# Side-chain substitutions in a helical minibinder against TsaE

## The starting design

The starting design was a 77-residue minibinder with three helices, directed against the bacterial tRNA threonylcarbamoyladenosine biosynthesis protein TsaE.

Target sequence: MSYVVEVEGEAAMHQLGGDLARALVGHGVVYLEGNLGMGKTTLSRGMIRGLGHEGAVKSPTFTLVEPYELAGATVYHFDLYRLADPEELEFLGVRDYFSADSLCLVEWPEKGAGVLPRPDLTITISIEGEGRRLLLAGQTEHGRASCQRLQQKRSMAERD

Starting binder sequence: ESVIERFLERVEELREVLSGEEYEKYLEYLEKIENRIREKYKDPGEFERALERILRKMEKVINEFLQEAREEREARR

Predicted structure:
């Protein structure tokens, strides 16, 4: 199942992130795809703050993962842009991060091919006019259900 | 010059472009990687080969990052 969302501006992307994190019920594996500057980190920040984080959210540089221990969720924010080799993820112990109770946000997931688990949800961000187009593809039952919850929430908000 | 020595020289150069906090986090990350390799490869020879293999690849990434950062500074944007 897939669902297309269009947003304009950083604030809208951030709010979409919060709605999405709640639709995912604070767990799952999310791949974030798109070129530099498409809003992957802004979406990630919105998701992390939507689950209760009250601080800065920066994409990791060279450390690959930043954990967030929140009241009702554990979030792991991965940015694999600077990943040297997928084996680096094995040494990081990446498989321990993907549990039933965690939300894993993976920017640049193609860099980790062969080591990363299959995602629940893949989000592809591209340019759409002066904004962004997000293609959300649910790849597991959880991912598909999450897309449906997000779609239902946004349809209600968009009535007239 | 050994792979490890060359890699550490590149890491030292990261001080020029990373904040102090980012640099310290990277040093902690490197220690974690070494520890995990040591846990996986109990034989010292296998440990050394695995470490050098990954450090060569990480050095390439650091070099690319350093080049990009220096070019951005020179371009004044």
């Amino acid at each position: 199942m897939s669902y297309v969302v269009e947003v304009e501006g950083e604030a809208a992307m951030h709010q979409l992130g919060g709605d999405l994190a709640r639709a995912l019920v604070g767990h799952g594996v999310v791949y974030l795809e798109g070129n530099l500057g498409m809003g992957k980190t802004t979406l990630s920040r919105g998701m992390i703050r939507g689950l209760g984080h009250e601080g800065a959210v920066k994409s990791p540089t060279f450390t690959l993962v930043e954990p967030y221990e929140l009241a009702g969720a554990t979030v792991y924010h991965f940015d694999l842009y600077r990943l040297a080799d997928p084996e680096e993820l094995e040494f990081l112990g990446v498989r321990d991060y993907f549990s039933a109770d965690s939300l894993c946000l993976v920017e640049w997931p193609e860099k980790g091919a062969g080591v990363l688990p299959r995602p629940d949800l893949t989000i592809t961000i591209s340019i759409e006019g002066e904004g962004r187009r997000l293609l959300l593809a649910g790849q597991t039952e959880h991912g598909r259900a999450s897309c449906q919850r997000l779609q239902q929430k946004r349809s209600m908000a968009e009535r007239d | 010059e050994s792979v490890i020595e060359r890699f550490l020289e590149r890491v030292e150069e990261l001080r020029e472009v990373l904040s102090g906090e980012e640099y310290e986090k990277y040093l902690e990350y490197l220690e974690k990687i070494e520890n995990r390799i040591r846990e996986k490869y109990k034989d010292p020879g296998e440990f050394e080969r695995a470490l050098e293999r990954i450090l060569r690849k990480m050095e390439k990434v650091i070099n690319e990052f350093l080049q990009e950062a220096r070019e951005e500074r020179e371009a004044r944007r």

All structures and binding effects described here, however plausible, were computed rather than measured.

Helix 2 of the binder lay against the target's F91 and L92, with binder residues I33, R36, I37 and the adjoining loop residue Y41 gathered around F91. The binder's Y29 packed against the target's T63, L64, E88 and L92 and hydrogen-bonded to E88. Helix 3 ran along target residues R82 to E88, presenting I54, K57, M58, V61 and F65. The target's F62 met the binder's L14, Y26 and F65. Salt bridges joined the binder's K25, K40, R53, K57 and E68 to the target's E66, E90, E87, D85 and R82, respectively.

Each trial made one substitution in the best design so far and was compared with that design.

## Around the target's F91 and D85

In trial 1, binding after R36I in helix 2 was predicted to be weaker, and the substitution was dropped. Isoleucine packed against the target's F91 as arginine had, but the binder's Y41 lost its contact with that ring. A stiff side chain branched close to the backbone may have fitted this spot less well than a flexible one.

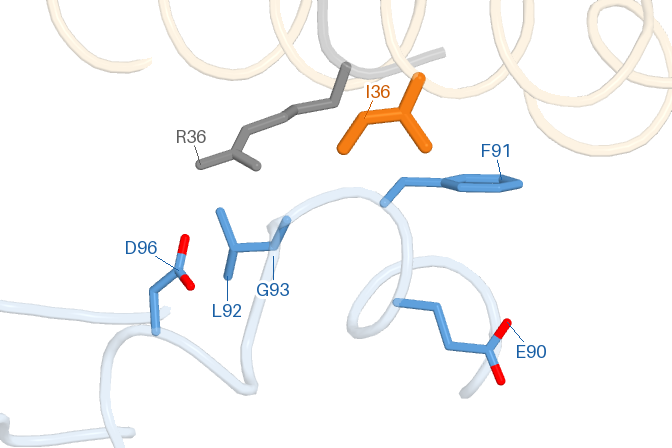
R36I near the target's F91, L92 and D96, with the old side chain in gray, the new one in orange and target residues in blue. Throughout, dashed lines are the polar contacts of just the one model drawn; the text goes by what most predictions agree on, which may be fewer bonds.

In trial 2, with Y41M in the loop after helix 2, the modelled hold of the binder on the target was essentially unchanged, so tyrosine stayed. Y41 had rested against the target's F91, whereas methionine made no lasting contact. This contact therefore appeared dispensable, and its loss alone was unlikely to explain the R36I result.

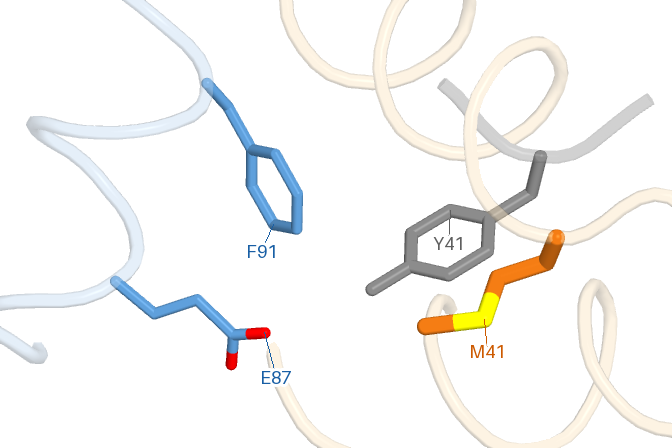
Y41M shown with the target's E87 and F91.

In trial 3, by the model's reckoning, the K57F variant was a far weaker binder than the best design so far, and it was discarded. From helix 3, lysine had packed against the target's A84 and D85 and formed a salt bridge with D85. The variant could not be placed on the target with confidence, so its contacts were unknown. Replacing a positive charge with a bulky, uncharged ring probably suited this acidic stretch poorly.

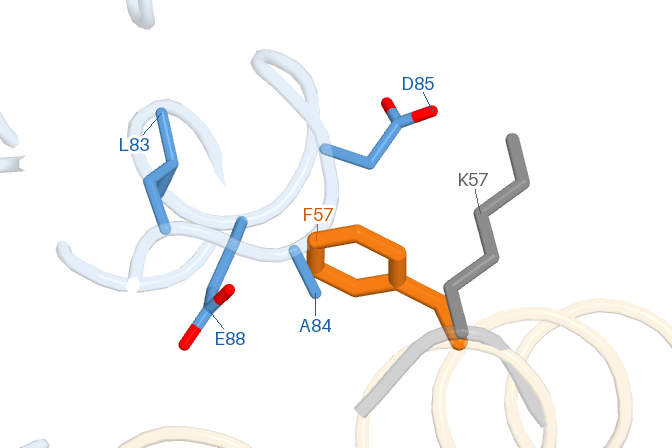
K57F, with the variant laid onto the earlier design's pose, near the target's A84, D85 and E88.

## The F62 and R82 side and the start of helix 2

In trial 4, computed binding after L14Y in helix 1 was weaker, and leucine was retained. Both side chains packed against the target's F62. With tyrosine, the binder's F65 gained a contact with the target's Y81, but the binder's Y26 lost F62, and its Y29 no longer packed against T63 or E88. The larger ring seemed to have unsettled the neighboring contacts of helix 2.

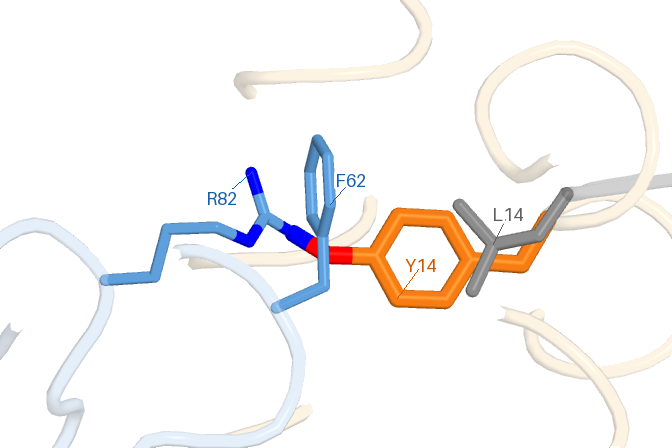
L14Y beside the target's F62 and R82.

In trial 5, with G20P, the binder's predicted hold stayed about the same, and the substitution was not adopted. Neither residue made a steady contact with the target. Proline restricts the backbone and often disrupts helices, but it is commonly tolerated at the beginning of one, which was where this position lay in helix 2.

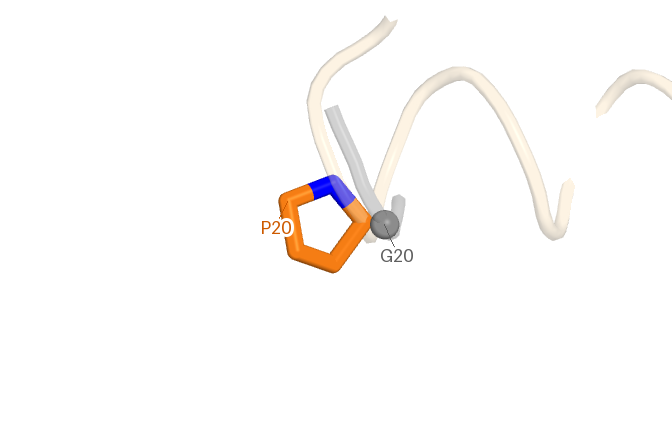
G20P, with no target residue close enough to be drawn.

In trial 6, the model rated the E68L variant a weaker binder than the best design so far, so glutamate was kept. E68, in helix 3, had formed a salt bridge with the target's R82, while leucine found no stable partner. The binder's Y29 also stopped packing against the target's E88. The simplest inference was that R82 favored an opposite charge here over a hydrophobic side chain.

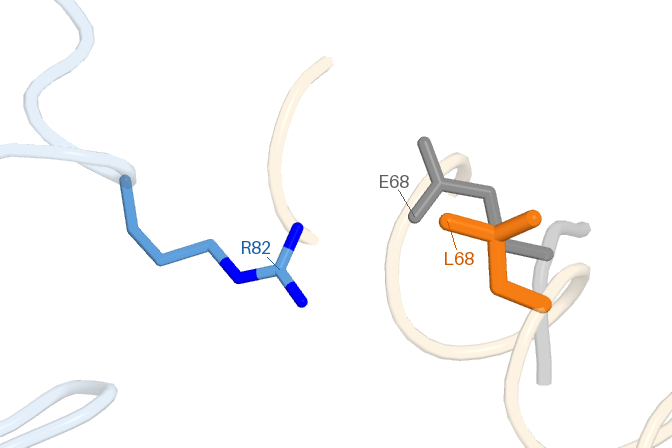
E68L shown with the target's R82.

## Helices 2 and 3 along the target's A84 to F91

In trial 7, binding after R36W was predicted to be weaker, and the variant was set aside. Where arginine had packed against the target's F91, tryptophan packed against both E90 and F91 and hydrogen-bonded to the E90 backbone. Elsewhere, packing was lost between the binder's Y29, Y41 and M58 and the target's E88, F91 and A84, respectively. As with isoleucine, a bulky, less flexible side chain may have kept the surrounding interface from settling.

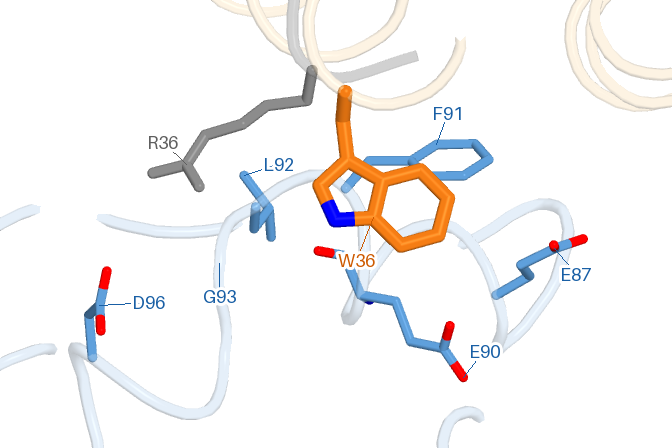
R36W near the target's E90, F91 and L92.

In trial 8, with I54M in helix 3, the modelled hold on the target tightened, and this variant became the best design so far. Isoleucine had packed only against the target's E88. Methionine kept that contact and also reached E87 and F91. Its longer, unbranched chain could plausibly lie along the carbon portions of the glutamates and extend to the aromatic ring.

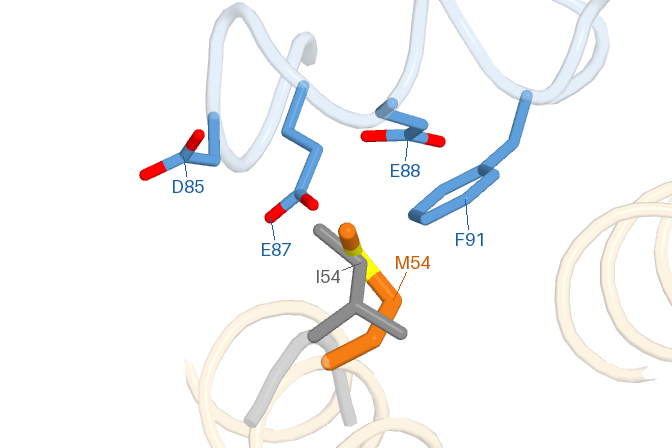
I54M among the target's E87, E88 and F91.

In trial 9, by the model's reckoning, the R36G variant was a stronger binder than the best design so far, and it was carried forward together with M54. In the M54 design, R36 had packed against the target's F91 and formed a salt bridge with D96. Glycine lost the bridge and only grazed F91, so the contacts did not explain the gain. Taken with the isoleucine and tryptophan results, obtained before I54M, the outcome suggested that space at this position was worth more than a side chain's contacts.

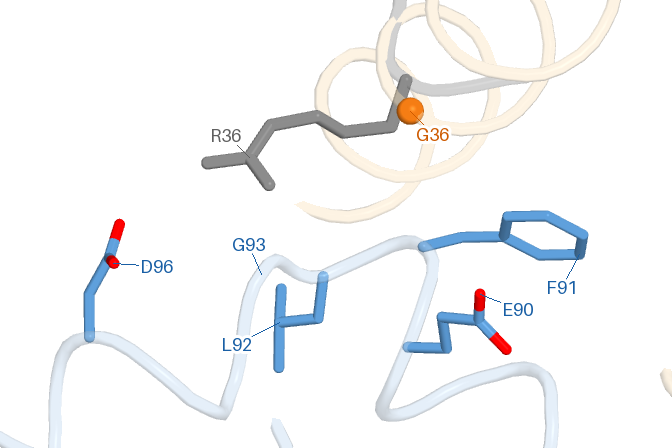
R36G near the target's F91, L92 and D96.

In trial 10, predicted binding after V61L in helix 3 was much weaker, and valine remained. Valine had packed against the target's R82 and A84, and leucine added L83. The binder's Y26 and I62 gained contacts with the target's T63 and F62, respectively, but its M54 lost E87 and its M58 lost E88. The longer side chain may have levered helix 3 away from those glutamates, at a cost that the new contacts did not repay.

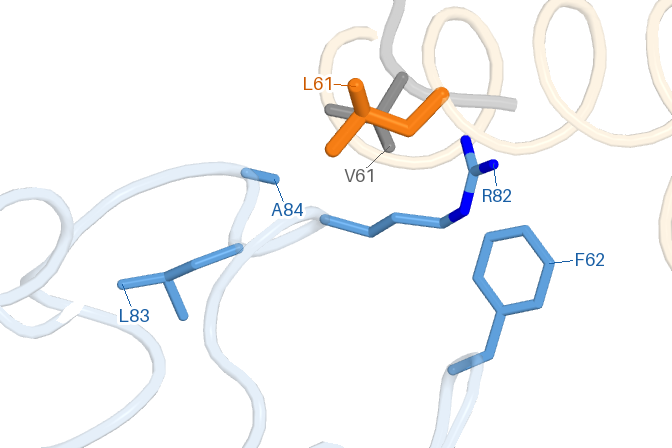
V61L against the target's R82, L83 and A84.

## Helix 2 between the target's T63 and E88

In trial 11, with Y29H, the computed hold of the binder tightened, and histidine joined G36 and M54 in the best design so far. Like tyrosine, it packed against the target's T63, L64 and L92 and hydrogen-bonded to E88. It also formed a hydrogen bond to the T63 backbone, although neither it nor the binder's M58 still packed against E88. The compact ring, with a nitrogen on either side, appeared well suited to linking the loop backbone and the glutamate.

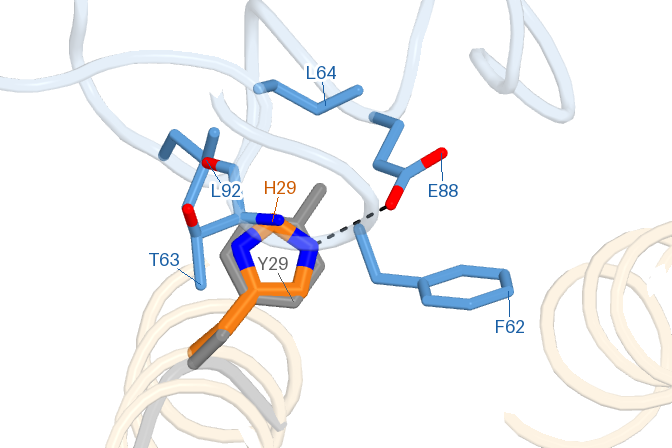
Y29H among the target's T63, L64, E88 and L92.

In trial 12, the model judged the H29R variant a weaker binder than the best design so far, so histidine was kept. Arginine formed a salt bridge with the target's E88, hydrogen-bonded to the backbone of F62 and R82, and still packed against L64 and L92, but it lost histidine's contacts with T63. The binder's K25 gained packing against the target's T63, and its M54 traded E87 for D85. The binder's K40 lost its salt bridge to E90, and its Y41 lost F91. The long side chain probably shifted the interface, suggesting that fit mattered more here than charge pairing.

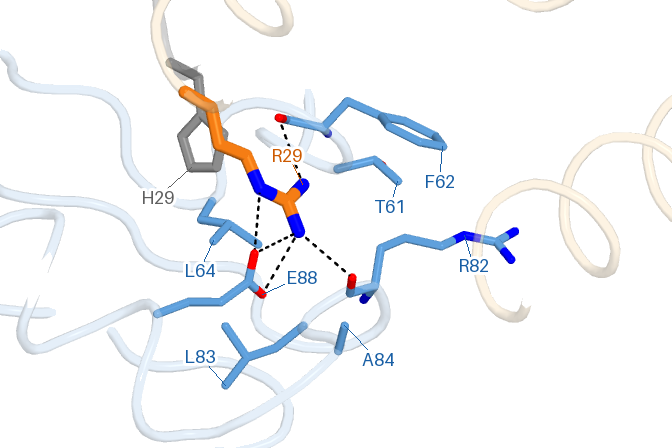
H29R near the target's F62, L64, R82 and E88.

## Outer positions and the target's L92, F91 and F62

In trial 13, binding after E12D in helix 1 was predicted to be about the same, and the substitution was not kept. Neither residue touched the target consistently. Shortening a side chain away from the interface while preserving its charge would be expected to matter little.

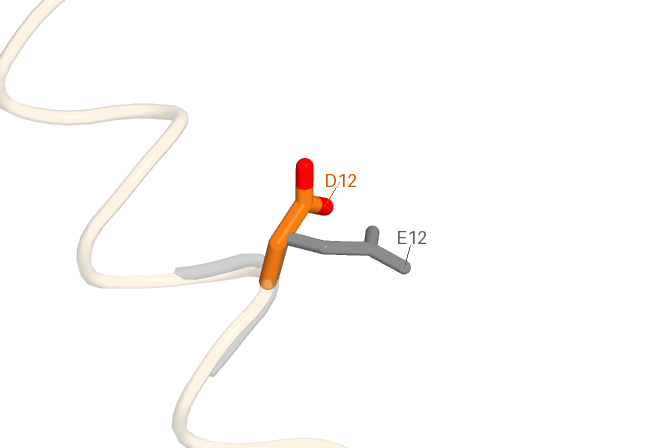
E12D, with no target residue near enough to appear.

In trial 14, with E71A in helix 3, the modelled hold was largely unchanged, and glutamate stayed. Position 71 had no steady contact with the target in either form. The binder's M58 regained its packing against the target's E88, with no evident benefit.

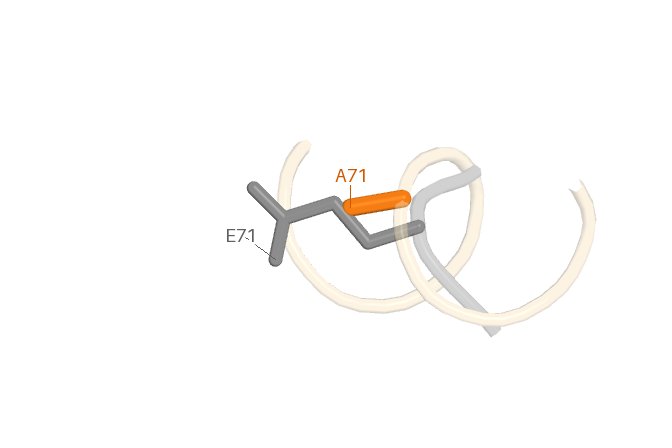
E71A, with no target residue within drawing range.

In trial 15, by the model's reckoning, the K32T variant was about as good a binder as the best design so far, which was left as it was. Lysine and threonine both packed against the target's L92 from helix 2. This contact apparently required neither length nor positive charge.

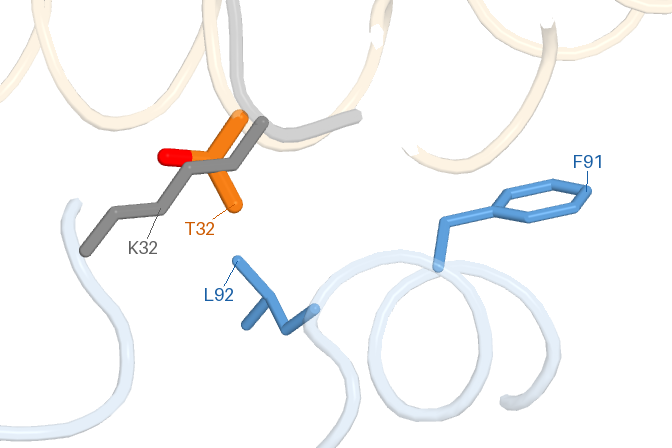
K32T beside the target's F91 and L92.

In trial 16, computed binding after I37D in helix 2 was far weaker, and isoleucine was retained. I37 had packed against the target's F91, which aspartate scarcely reached. The binder's Y41 also lost F91, while its F47 gained that contact and its M58 gained one with the target's E88. A short, charged side chain was probably a poor cover for the hydrophobic ring, and the nearby acidic residues of the target may have repelled it.

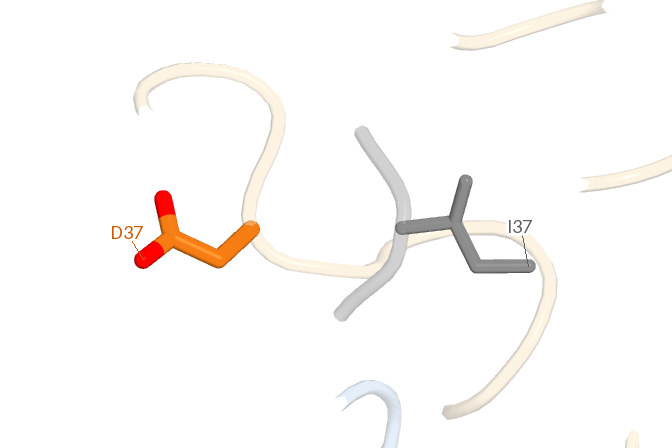
I37D, with the old binder laid onto the new pose and no target residue close enough to be drawn.

In trial 17, with L18M in the loop before helix 2, the predicted hold remained about the same, and the substitution was not adopted. Both residues packed against the target's F62, although the binder's L14 lost that contact in the variant. Either aliphatic side chain seemed adequate at position 18.

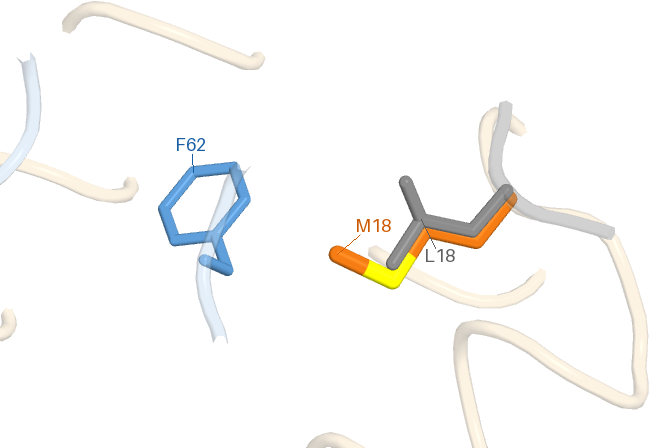
L18M next to the target's F62.

## The final design

The best design overall came from trial 11 and carried Y29H, R36G and I54M. It was predicted to bind far more strongly than the starting design, and its interface was modelled with confidence.

Final binder sequence: ESVIERFLERVEELREVLSGEEYEKYLEHLEKIENGIREKYKDPGEFERALERMLRKMEKVINEFLQEAREEREARR

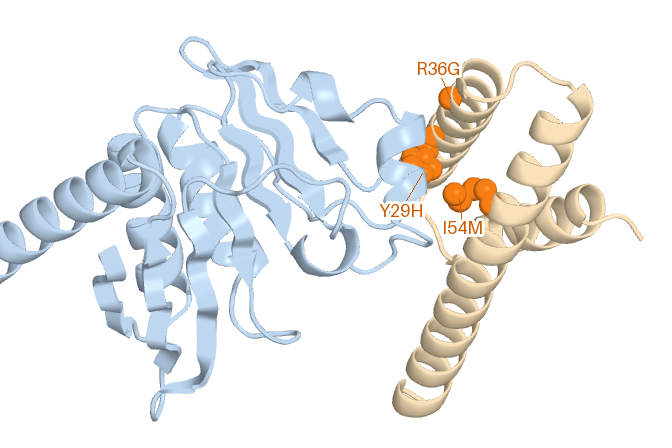
The whole final complex, with the target in pale blue, the binder in pale orange and the side chains that differ from the start as orange spheres.

## What the target favored in a binder

The predictions favored hydrophobic cover for the target's F91, supplied by the binder's I37 and M54 alongside I33, with glycine leaving space at position 36. At binder position 29, they favored a compact polar ring able to hydrogen-bond to both the target's T63 backbone and E88. Along helix 3, they favored a small hydrophobic residue at 61, a positive charge at 57 opposite the target's D85, and a negative charge at 68 opposite R82. Beside the target's F62, leucine was preferred to tyrosine at binder position 14. Binder positions 12, 18, 20, 32, 41 and 71 tolerated the substitutions tried.

The predictions argued most strongly against aspartate at binder position 37, phenylalanine at 57 and leucine at 61. They also disfavored isoleucine or tryptophan at 36, arginine at 29 and leucine at 68. New contacts at a substituted position were no guarantee of better predicted binding, particularly when a larger side chain disturbed packing elsewhere.